Designing a nanobody against a Herelleviridae DPS protein

How does a binder grip a surface where exposed backbone, oily side chains and charges of both signs lie close together? This site on the DPS protein of Herelleviridae sp. poses that problem across a loop and its neighboring helices.

Target sequence: MHVHTGLSTEEEDKSAKLLNSLLADHFTLLLKTWQFHWNVVGDSFGSYHEAMLKLYEAEIERVDDVAERIRALGKRPLGSMDAMLTSTTILEFSMGEKVPEALKMWEIIRDDWDHVIQRIREIHGQIPEKDLATLNFLEDMIEAMEKEAWMNRSYTATSSQV

Starting nanobody: QVQLQESGGGLVQAGGSLRLSCAASGRTLDGFLVGWFRKAPGKEREFVAAIYVYSGKTYYADSVKGRFAFSRDNAKNTVYLQMNSLKPEDTAVYYCVASRKISDDLSDLSLYPYWGQGTQVTVSS

Here is the predicted structure of the unmutated complex.
């Protein structure tokens, strides 16, 4: 595809490769968060169900945004489950016969958000400095996810820790 | 598609230390939960410890917490389990395990599709 980004092909390829690894992480995180939304139970079901909905909807948007940033660079995003699973650093969640307690789900979400924020910082450090749009895109994502990480952590705290 | 090779087992007196190594080939360990199970004669395999390699988050069975600690060498694609203050009840074959999945029960054997060959640890009294 012929695109006019003002970047070299080498720069475009490097950004797209890094973004594809992030795409796989977000796709995996989407499924984990969505399955917790399907399965959460307990006294605070209503608030947990709604909070997890907001998180997986944010992940749907992030998957789409990353894929479209790759397309804007004139490159092709990953498009198969096998490619996502091969590339991701996020562990899938194995649901057993019993649904885990909501606190366990929130601890996994907390740890996964911290993980992806770390991944985004690592990727940002490797993006070519001339790819200003990708750097800004990742910076905006970190800001949004750090706010979410704070809110997610609050579901793992006891009343004495708040 | 990841292959695991343990080393570092041996004979040690009670109170001593050993460091187990688990080296991986085929894939980097960054996307894995890596851990250890042990099998003593007459007992079932039991969970010892695990690390989510990328994040560095660690999980320990109560029986080893405070005595065992993970470290890693990313350049060698290897994780280490430092085992201190060893007791005779720590005597077992130790297996390195890996998974692309996590669960609420890390002791579930079905969580781990990848197993090393095992290394013997013997703690004499």
């Amino acid at each position: 595809m012929h695109v006019h980004t003002g970047l070299s092909t080498e720069e475009e390829d490097k950004s797209a490769k890094l973004l594809n690894s992030l795409l796989a992480d977000h796709f995996t995180l989407l499924l984990k968060t969505w399955q917790f939304h399907w399965n959460v139970v307990g006294d605070s079901f209503g608030s947990y169900h709604e909070a997890m909905l907001k998180l997986y909807e944010a992940e749907i948007e992030r998957v789409d945004d990353v894929a479209e940033r790759i397309r804007a660079l004139g490159k092709r995003p990953l498009g198969s489950m096998d490619a996502m699973l091969t590339s991701t650093t996020i562990l899938e969640f194995s649901m057993g016969e019993k649904v885990p307690e909501a606190l366990k789900m929130w601890e996994i979400i907390r740890d996964d958000w911290d993980h992806v924020i770390q991944r985004i910082r690592e990727i940002h450090g490797q993006i070519p400095e001339k790819d200003l749009a990708t750097l800004n895109f990742l910076e905006d994502m970190i800001e949004a996810m750090e706010k979410e990480a704070w809110m997610n952590r609050s579901y793992t705290a006891t009343s004495s820790q708040v | 598609q990841v292959q695991l090779q343990e080393s570092g087992g041996g004979l040690v007196q009670a109170g001593g230390s050993l460091r187990l190594s688990c080296a991986a080939s085929g894939r980097t360990l960054d996307g894995f939960l890596v851990g250890w199970f042990r099998k003593a004669p007459g007992k079932e395999r039991e969970f010892v410890a695990a690390i989510y390699v990328y994040s560095g988050k660690t999980y320990y069975a109560d029986s080893v917490k405070g005595r065992f600690a993970f470290s890693r060498d990313n350049a060698k694609n290897t994780v280490y389990l430092q085992m201190n203050s060893l007791k005779p009840e720590d005597t077992a074959v130790y297996y390195c395990v890996a998974s692309r999945k996590i669960s609420d029960d890390l002791s579930d054997l079905s969580l781990y599709p990848y197993w090393g060959q095992g290394t013997q640890v013997t703690v004499s009294s």

All structures and binding outcomes here are computed, not measured. Numbering runs sequentially along each chain rather than by an antibody scheme, and residues belong to the nanobody unless marked as the target's. Each variant is built on the running best, initially the starting nanobody.

1. S103, in CDR3, rests against target S94. True or false: S103L changes predicted binding very little? Result: False; predicted binding deteriorates. Leucine still meets only target S94, so its greasy bulk seems to find no useful partner.

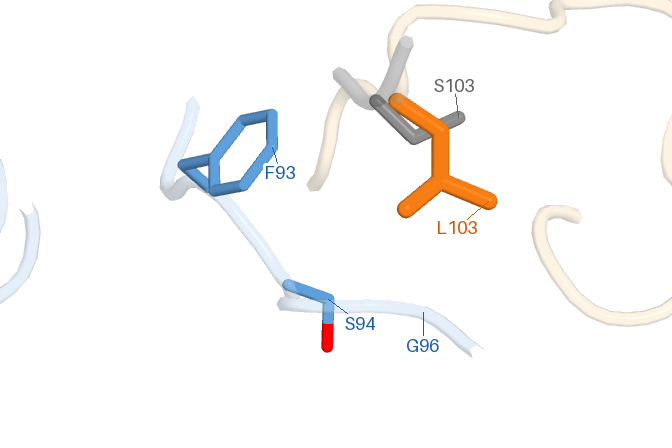
S103L beside target F93, S94 and G96, with the old side chain gray, the new orange and target residues blue. Dashes in these pictures mark polar contacts in a single prediction; the description keeps to bonds found in a majority of the models.

2. Y54, in CDR2, lies against target H115, Q118 and R119 and hydrogen-bonds to target E122. Is Y54R predicted to bind better or worse than the running best? Result: Far worse in the model. Arginine forms a salt bridge with target E122 but approaches positive target R119. Repulsion and the missing ring probably outweigh the gain.

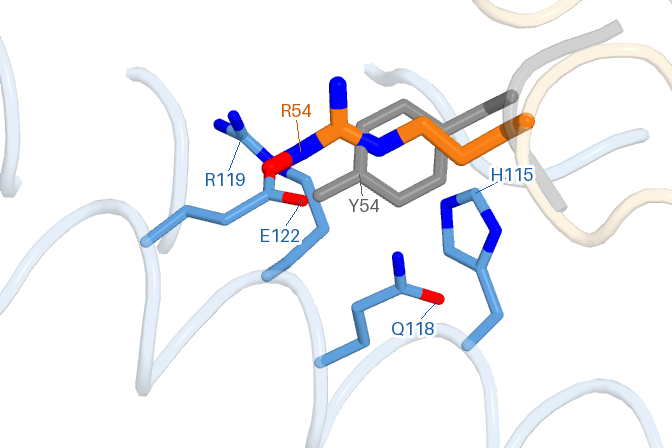
Y54R with target H115, Q118, R119 and E122.

3. Y52, in CDR2, contacts target L91 and H115, hydrogen-bonding to that histidine and to the backbone of target T89 and L91. S103 meets target S94. Does Y52S with S103A do anything to predicted binding? Result: Yes, predicted binding strengthens, and this becomes the running best. S52 only grazes target L91, and A103 target F93 and S94. These sparser contacts do not explain the gain, and neither substitution can be credited alone.

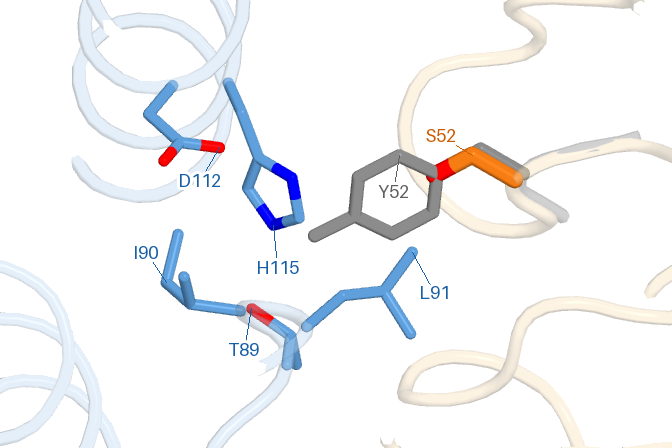
Y52S with target T89, L91 and H115.

4. K101 leans on target E92 and S94. True or false: K101S leaves modelled binding about where it is? Result: True, so K101 stays. Serine keeps contact with target E92, while Y54 loses target Q118. The lysine's charge appears dispensable.

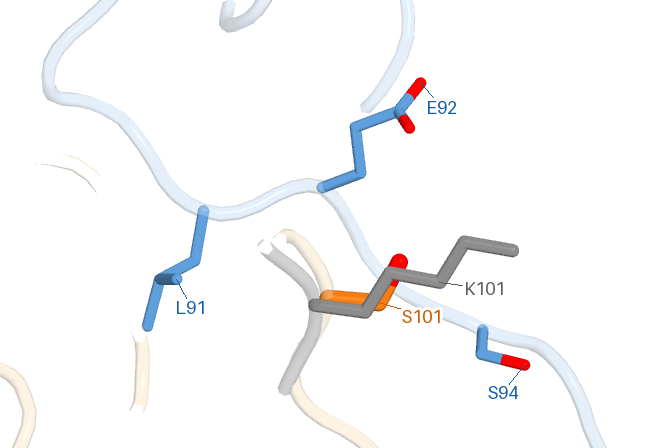
K101S with target L91, E92 and S94.

5. D104 sits against target P100. Before ordering D104E, should we expect better or worse binding? Result: Neither; the prediction is about the same, and D104 stays. Glutamate merely brushes target F93, P100 and K104, probably too lightly to matter.

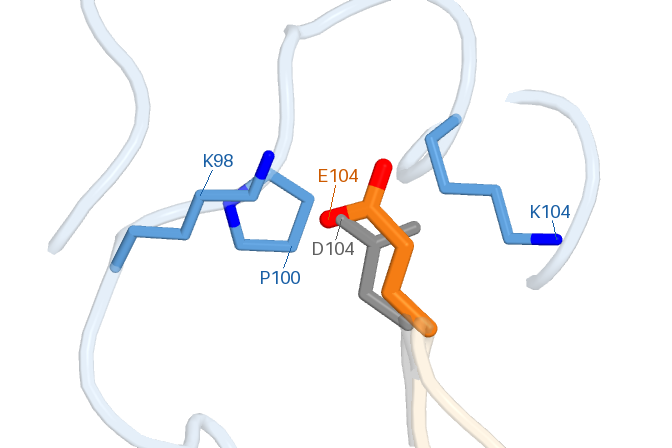
D104E with target K98, P100 and K104.

6. I102 contacts target L91 and forms backbone-to-backbone hydrogen bonds with target E92 and S94. Does I102F affect computed binding at all? Result: Not really, so I102 stays. Phenylalanine retains those interactions and adds target F93 and I108, suggesting that the shared contacts matter more than the extra reach.

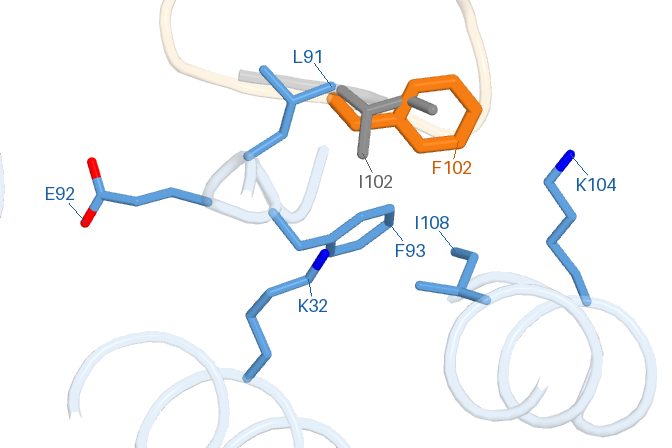
I102F with target L91, E92, F93 and I108.

7. L33, in CDR1, touches target L91. Y54 now lies along target H115, Q118, R119 and E122, hydrogen-bonding to the glutamate and the arginine's backbone. True or false: L33F with Y54T hardly alters predicted binding? Result: False; predicted binding declines. F33 still meets target L91, but T54 retains only target H115. Lost helix contact is a plausible cause, though F33 may contribute.

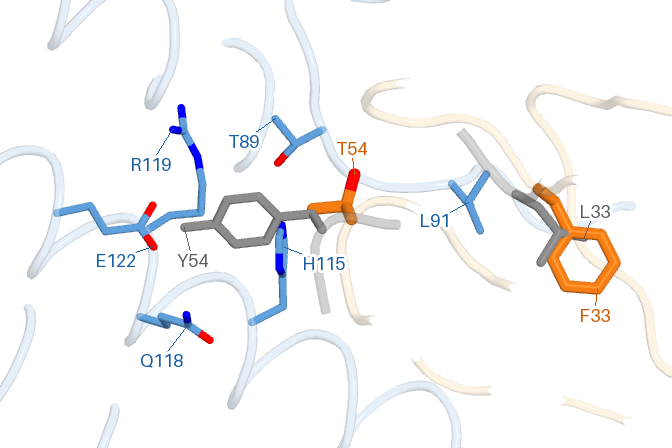
Y54T and L33F with target L91, H115, R119 and E122.

8. S52 lightly touches target L91, and A103 skims target F93 and S94. Should S52E with A103S be expected to bind better or worse? Result: Neither; modelled binding holds level, and the pair is set aside. E52 settles against target L91 and S103 against target S94. The two effects could be small or could cancel.

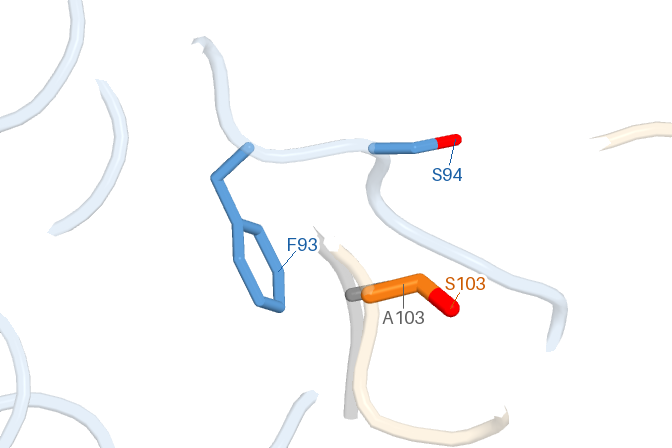
A103S with target F93 and S94.

9. Y54 still contacts target H115, Q118, R119 and E122. With serine now at 52, does Y54R do anything to predicted binding? Result: Yes, it is predicted to weaken it. Arginine touches target H115 and again pairs with target E122 close to target R119. The salt bridge again seems a poor trade for the ring.

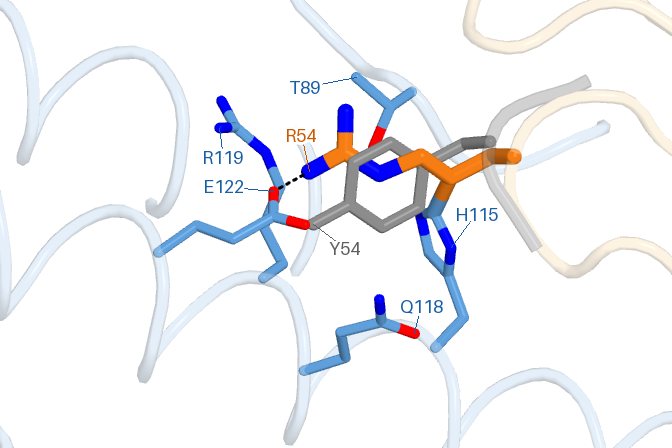
Y54R with target T89, H115, R119 and E122.

10. F32 just reaches target L91, while L33 rests on it. True or false: F32W with L33Y makes little predicted difference? Result: False; predicted binding deteriorates sharply. The nanobody cannot be placed reliably, so its new contacts are unknown. Two enlarged side chains may crowd target L91.

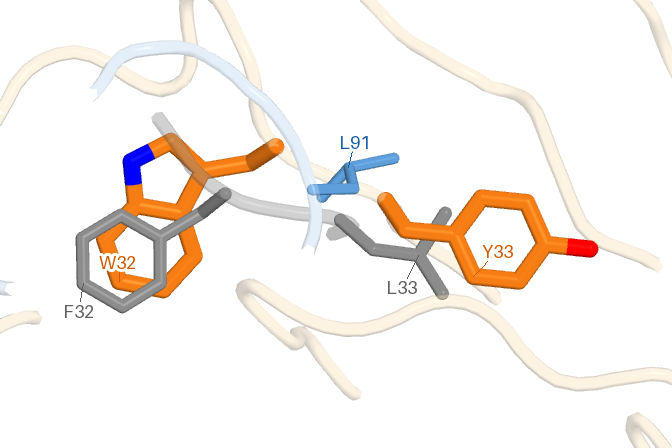
L33Y and F32W with target L91.

11. L33 meets target L91, K101 target E92 and S94, and D104 target P100. Is a variant combining L33M, K101D and D104F predicted to bind better or worse? Result: Much worse in the model, with no trustworthy arrangement to inspect. Aspartate might repel target E92, but no single substitution can be blamed.

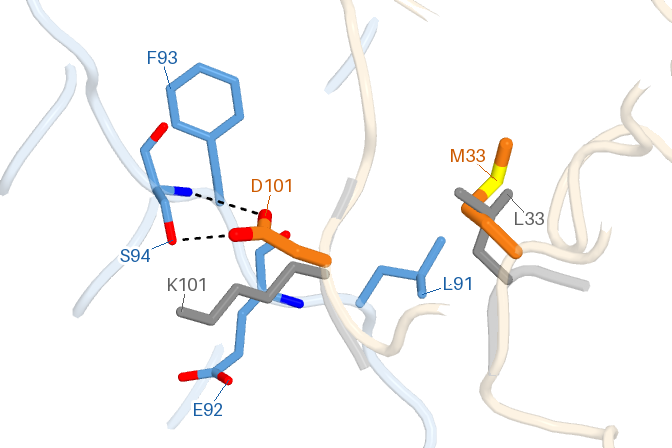
K101D and L33M with target L91, E92 and S94.

12. R100 hydrogen-bonds to the backbone of target T88 and I90, and its own backbone pairs with that of target E92. Does R100Q change predicted binding? Result: Yes, predicted binding improves, giving a new running best. Glutamine keeps the pairing, nestles against target L85 and hydrogen-bonds to its backbone. A shorter, neutral amide may suit this helix end better.

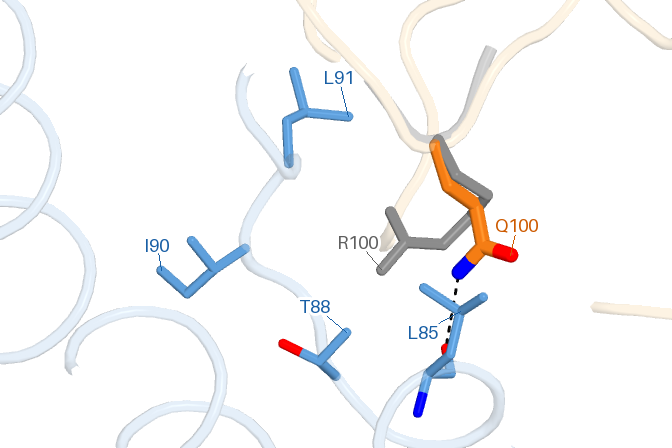
R100Q with target L85, T88, I90 and L91.

13. R27 touches target T86 and hydrogen-bonds to its backbone, L33 meets target L91, and Y54 contacts target H115, R119 and E122. True or false: R27M, L33P and Y54D together barely shift computed binding? Result: False; computed binding falls steeply, and no dependable placement emerges. A lost hydrogen bond, a proline-distorted loop or the missing ring could each contribute.

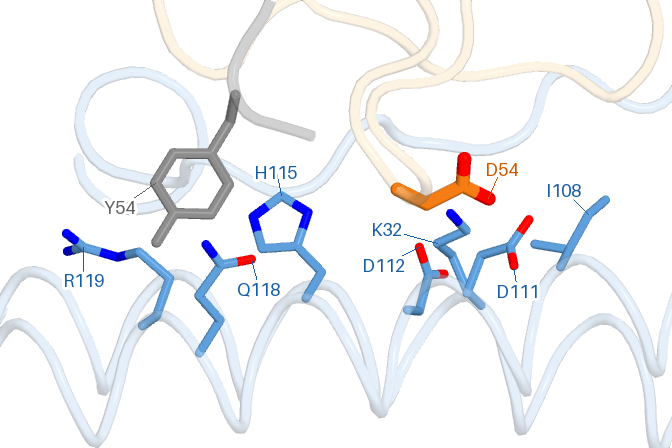
Y54D, laid onto the earlier design's pose, with target D111, D112, H115 and R119.

14. Y54 lies on target H115, R119 and E122, hydrogen-bonding to the last, while K101 touches target E92 and S94. Should we expect better or worse binding from Y54N with K101N? Result: Far worse, by prediction. N54 touches target H115 and hydrogen-bonds to the backbone of target T89, while N101 hydrogen-bonds to target S94. These bonds apparently cannot replace the lost packing, though the substitutions are not tested separately.

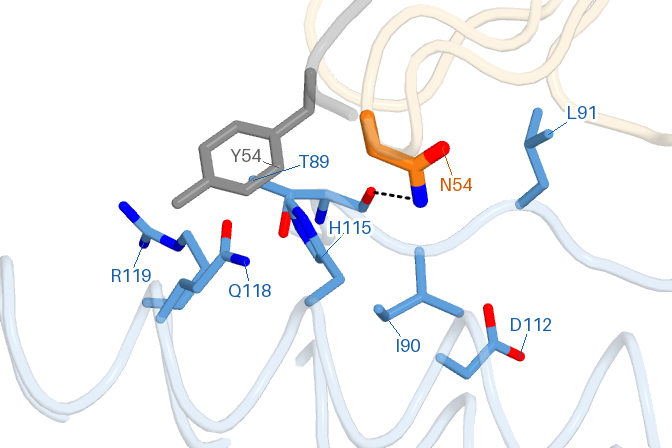
Y54N with target T89, H115 and R119.

15. D104 now only skims target F93, P100 and K104. Does D104L do anything to modelled binding? Result: Not really, and it is not kept here. Leucine lies against target P100 and K104, but closer contact there seems to add little.

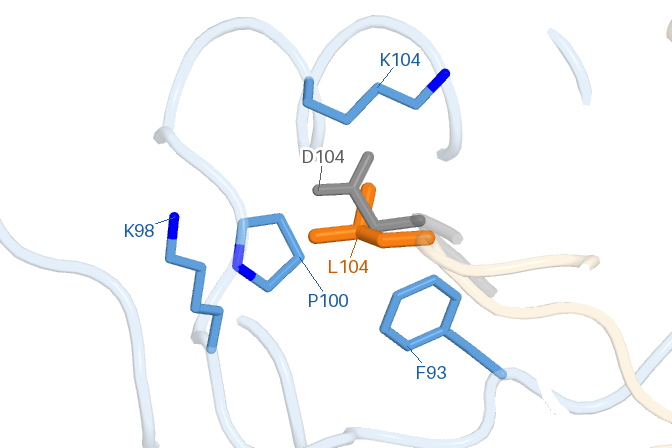
D104L with target F93, P100 and K104.

16. D104 thus keeps its faint contacts with target F93, P100 and K104. True or false: with Q100 present, D104E changes predicted binding very little? Result: True, and the running best stands. Glutamate rests on target P100, again suggesting a tolerant position.

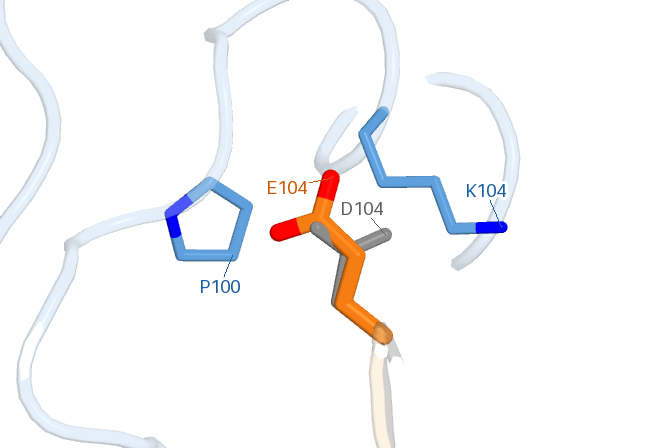
D104E with target P100 and K104.

17. I102 sits on target L91, its backbone paired with target E92 and S94. Is I102W expected to bind better or worse? Result: Worse; predicted binding drops. Tryptophan keeps those interactions and adds target F93, K104 and I108, so contacts alone do not explain the loss. Since phenylalanine is tolerated, the double ring may exceed a size limit.

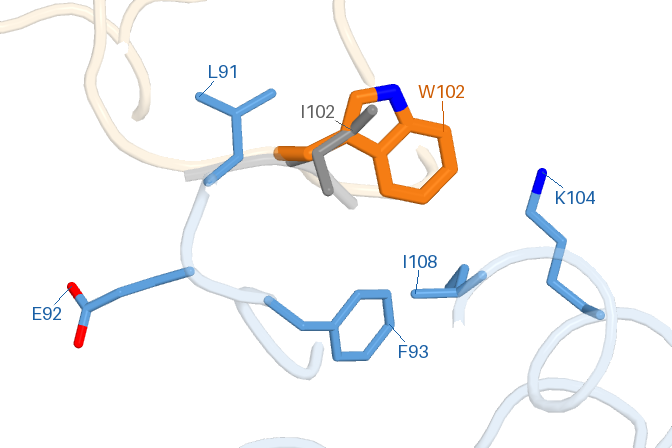
I102W with target L91, F93, K104 and I108.

18. S52 grazes target L91, and D104 target F93, P100 and K104. Y54 contacts target H115, R119 and E122, hydrogen-bonding to the last. Do S52E, Y54F and D104L together affect predicted binding? Result: Yes, predicted binding strengthens, and all three are kept. E52 rests on target L91, F54 on target H115, Q118 and R119, and L104 on target P100 and K104. Positive K57 now lies near target K104 instead of target R110. The tyrosine hydroxyl appears unnecessary, but Y54F is never tested alone, so the gain belongs to the combination.

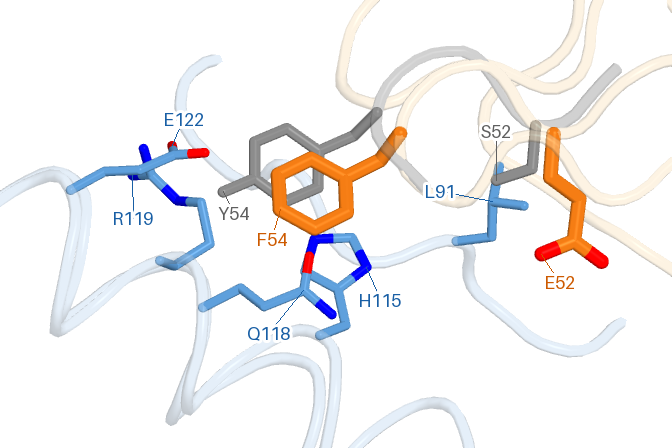
Y54F and S52E with target L91, H115, Q118 and R119.

Variant 18 is the overall best, carrying Y52E, Y54F, R100Q, S103A and D104L relative to the start. It is predicted to bind far better, with a confidently modelled interface.

Final sequence: QVQLQESGGGLVQAGGSLRLSCAASGRTLDGFLVGWFRKAPGKEREFVAAIEVFSGKTYYADSVKGRFAFSRDNAKNTVYLQMNSLKPEDTAVYYCVASQKIALDLSDLSLYPYWGQGTQVTVSS

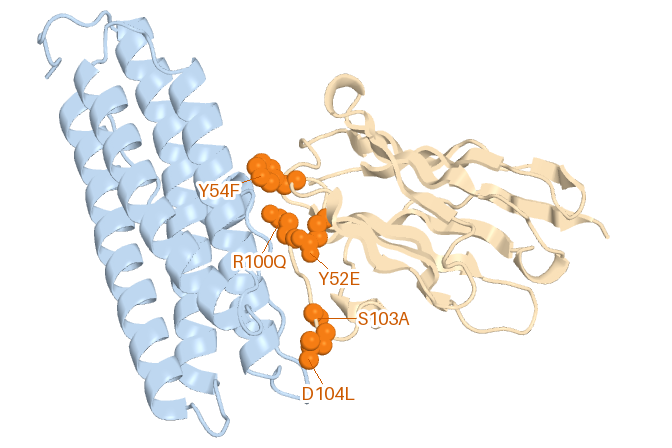
The final complex, with the target pale blue, the nanobody pale orange and side chains that differ from the start as orange spheres.

What, then, does this target want? Along its loop, the predictions favor backbone pairing from positions 100 and 102 to target E92 and S94, with a neutral glutamine at 100 reaching target L85. Around target L91 they favor moderately sized hydrophobic side chains: isoleucine or phenylalanine at 102, and leucine at 33. Every variant replacing L33 fares worse, although each carries other substitutions. Against target H115, Q118 and R119, they favor an aromatic ring at 54.

The predictions allow more freedom elsewhere: serine or glutamate at 52, lysine or serine at 101, and aspartate, glutamate or leucine at 104. They favor keeping 103 small and avoiding tryptophan at 102, joint enlargement of 32 and 33, and arginine at 54. Small polar residues at 54 also look unfavorable, though they appear only in combinations.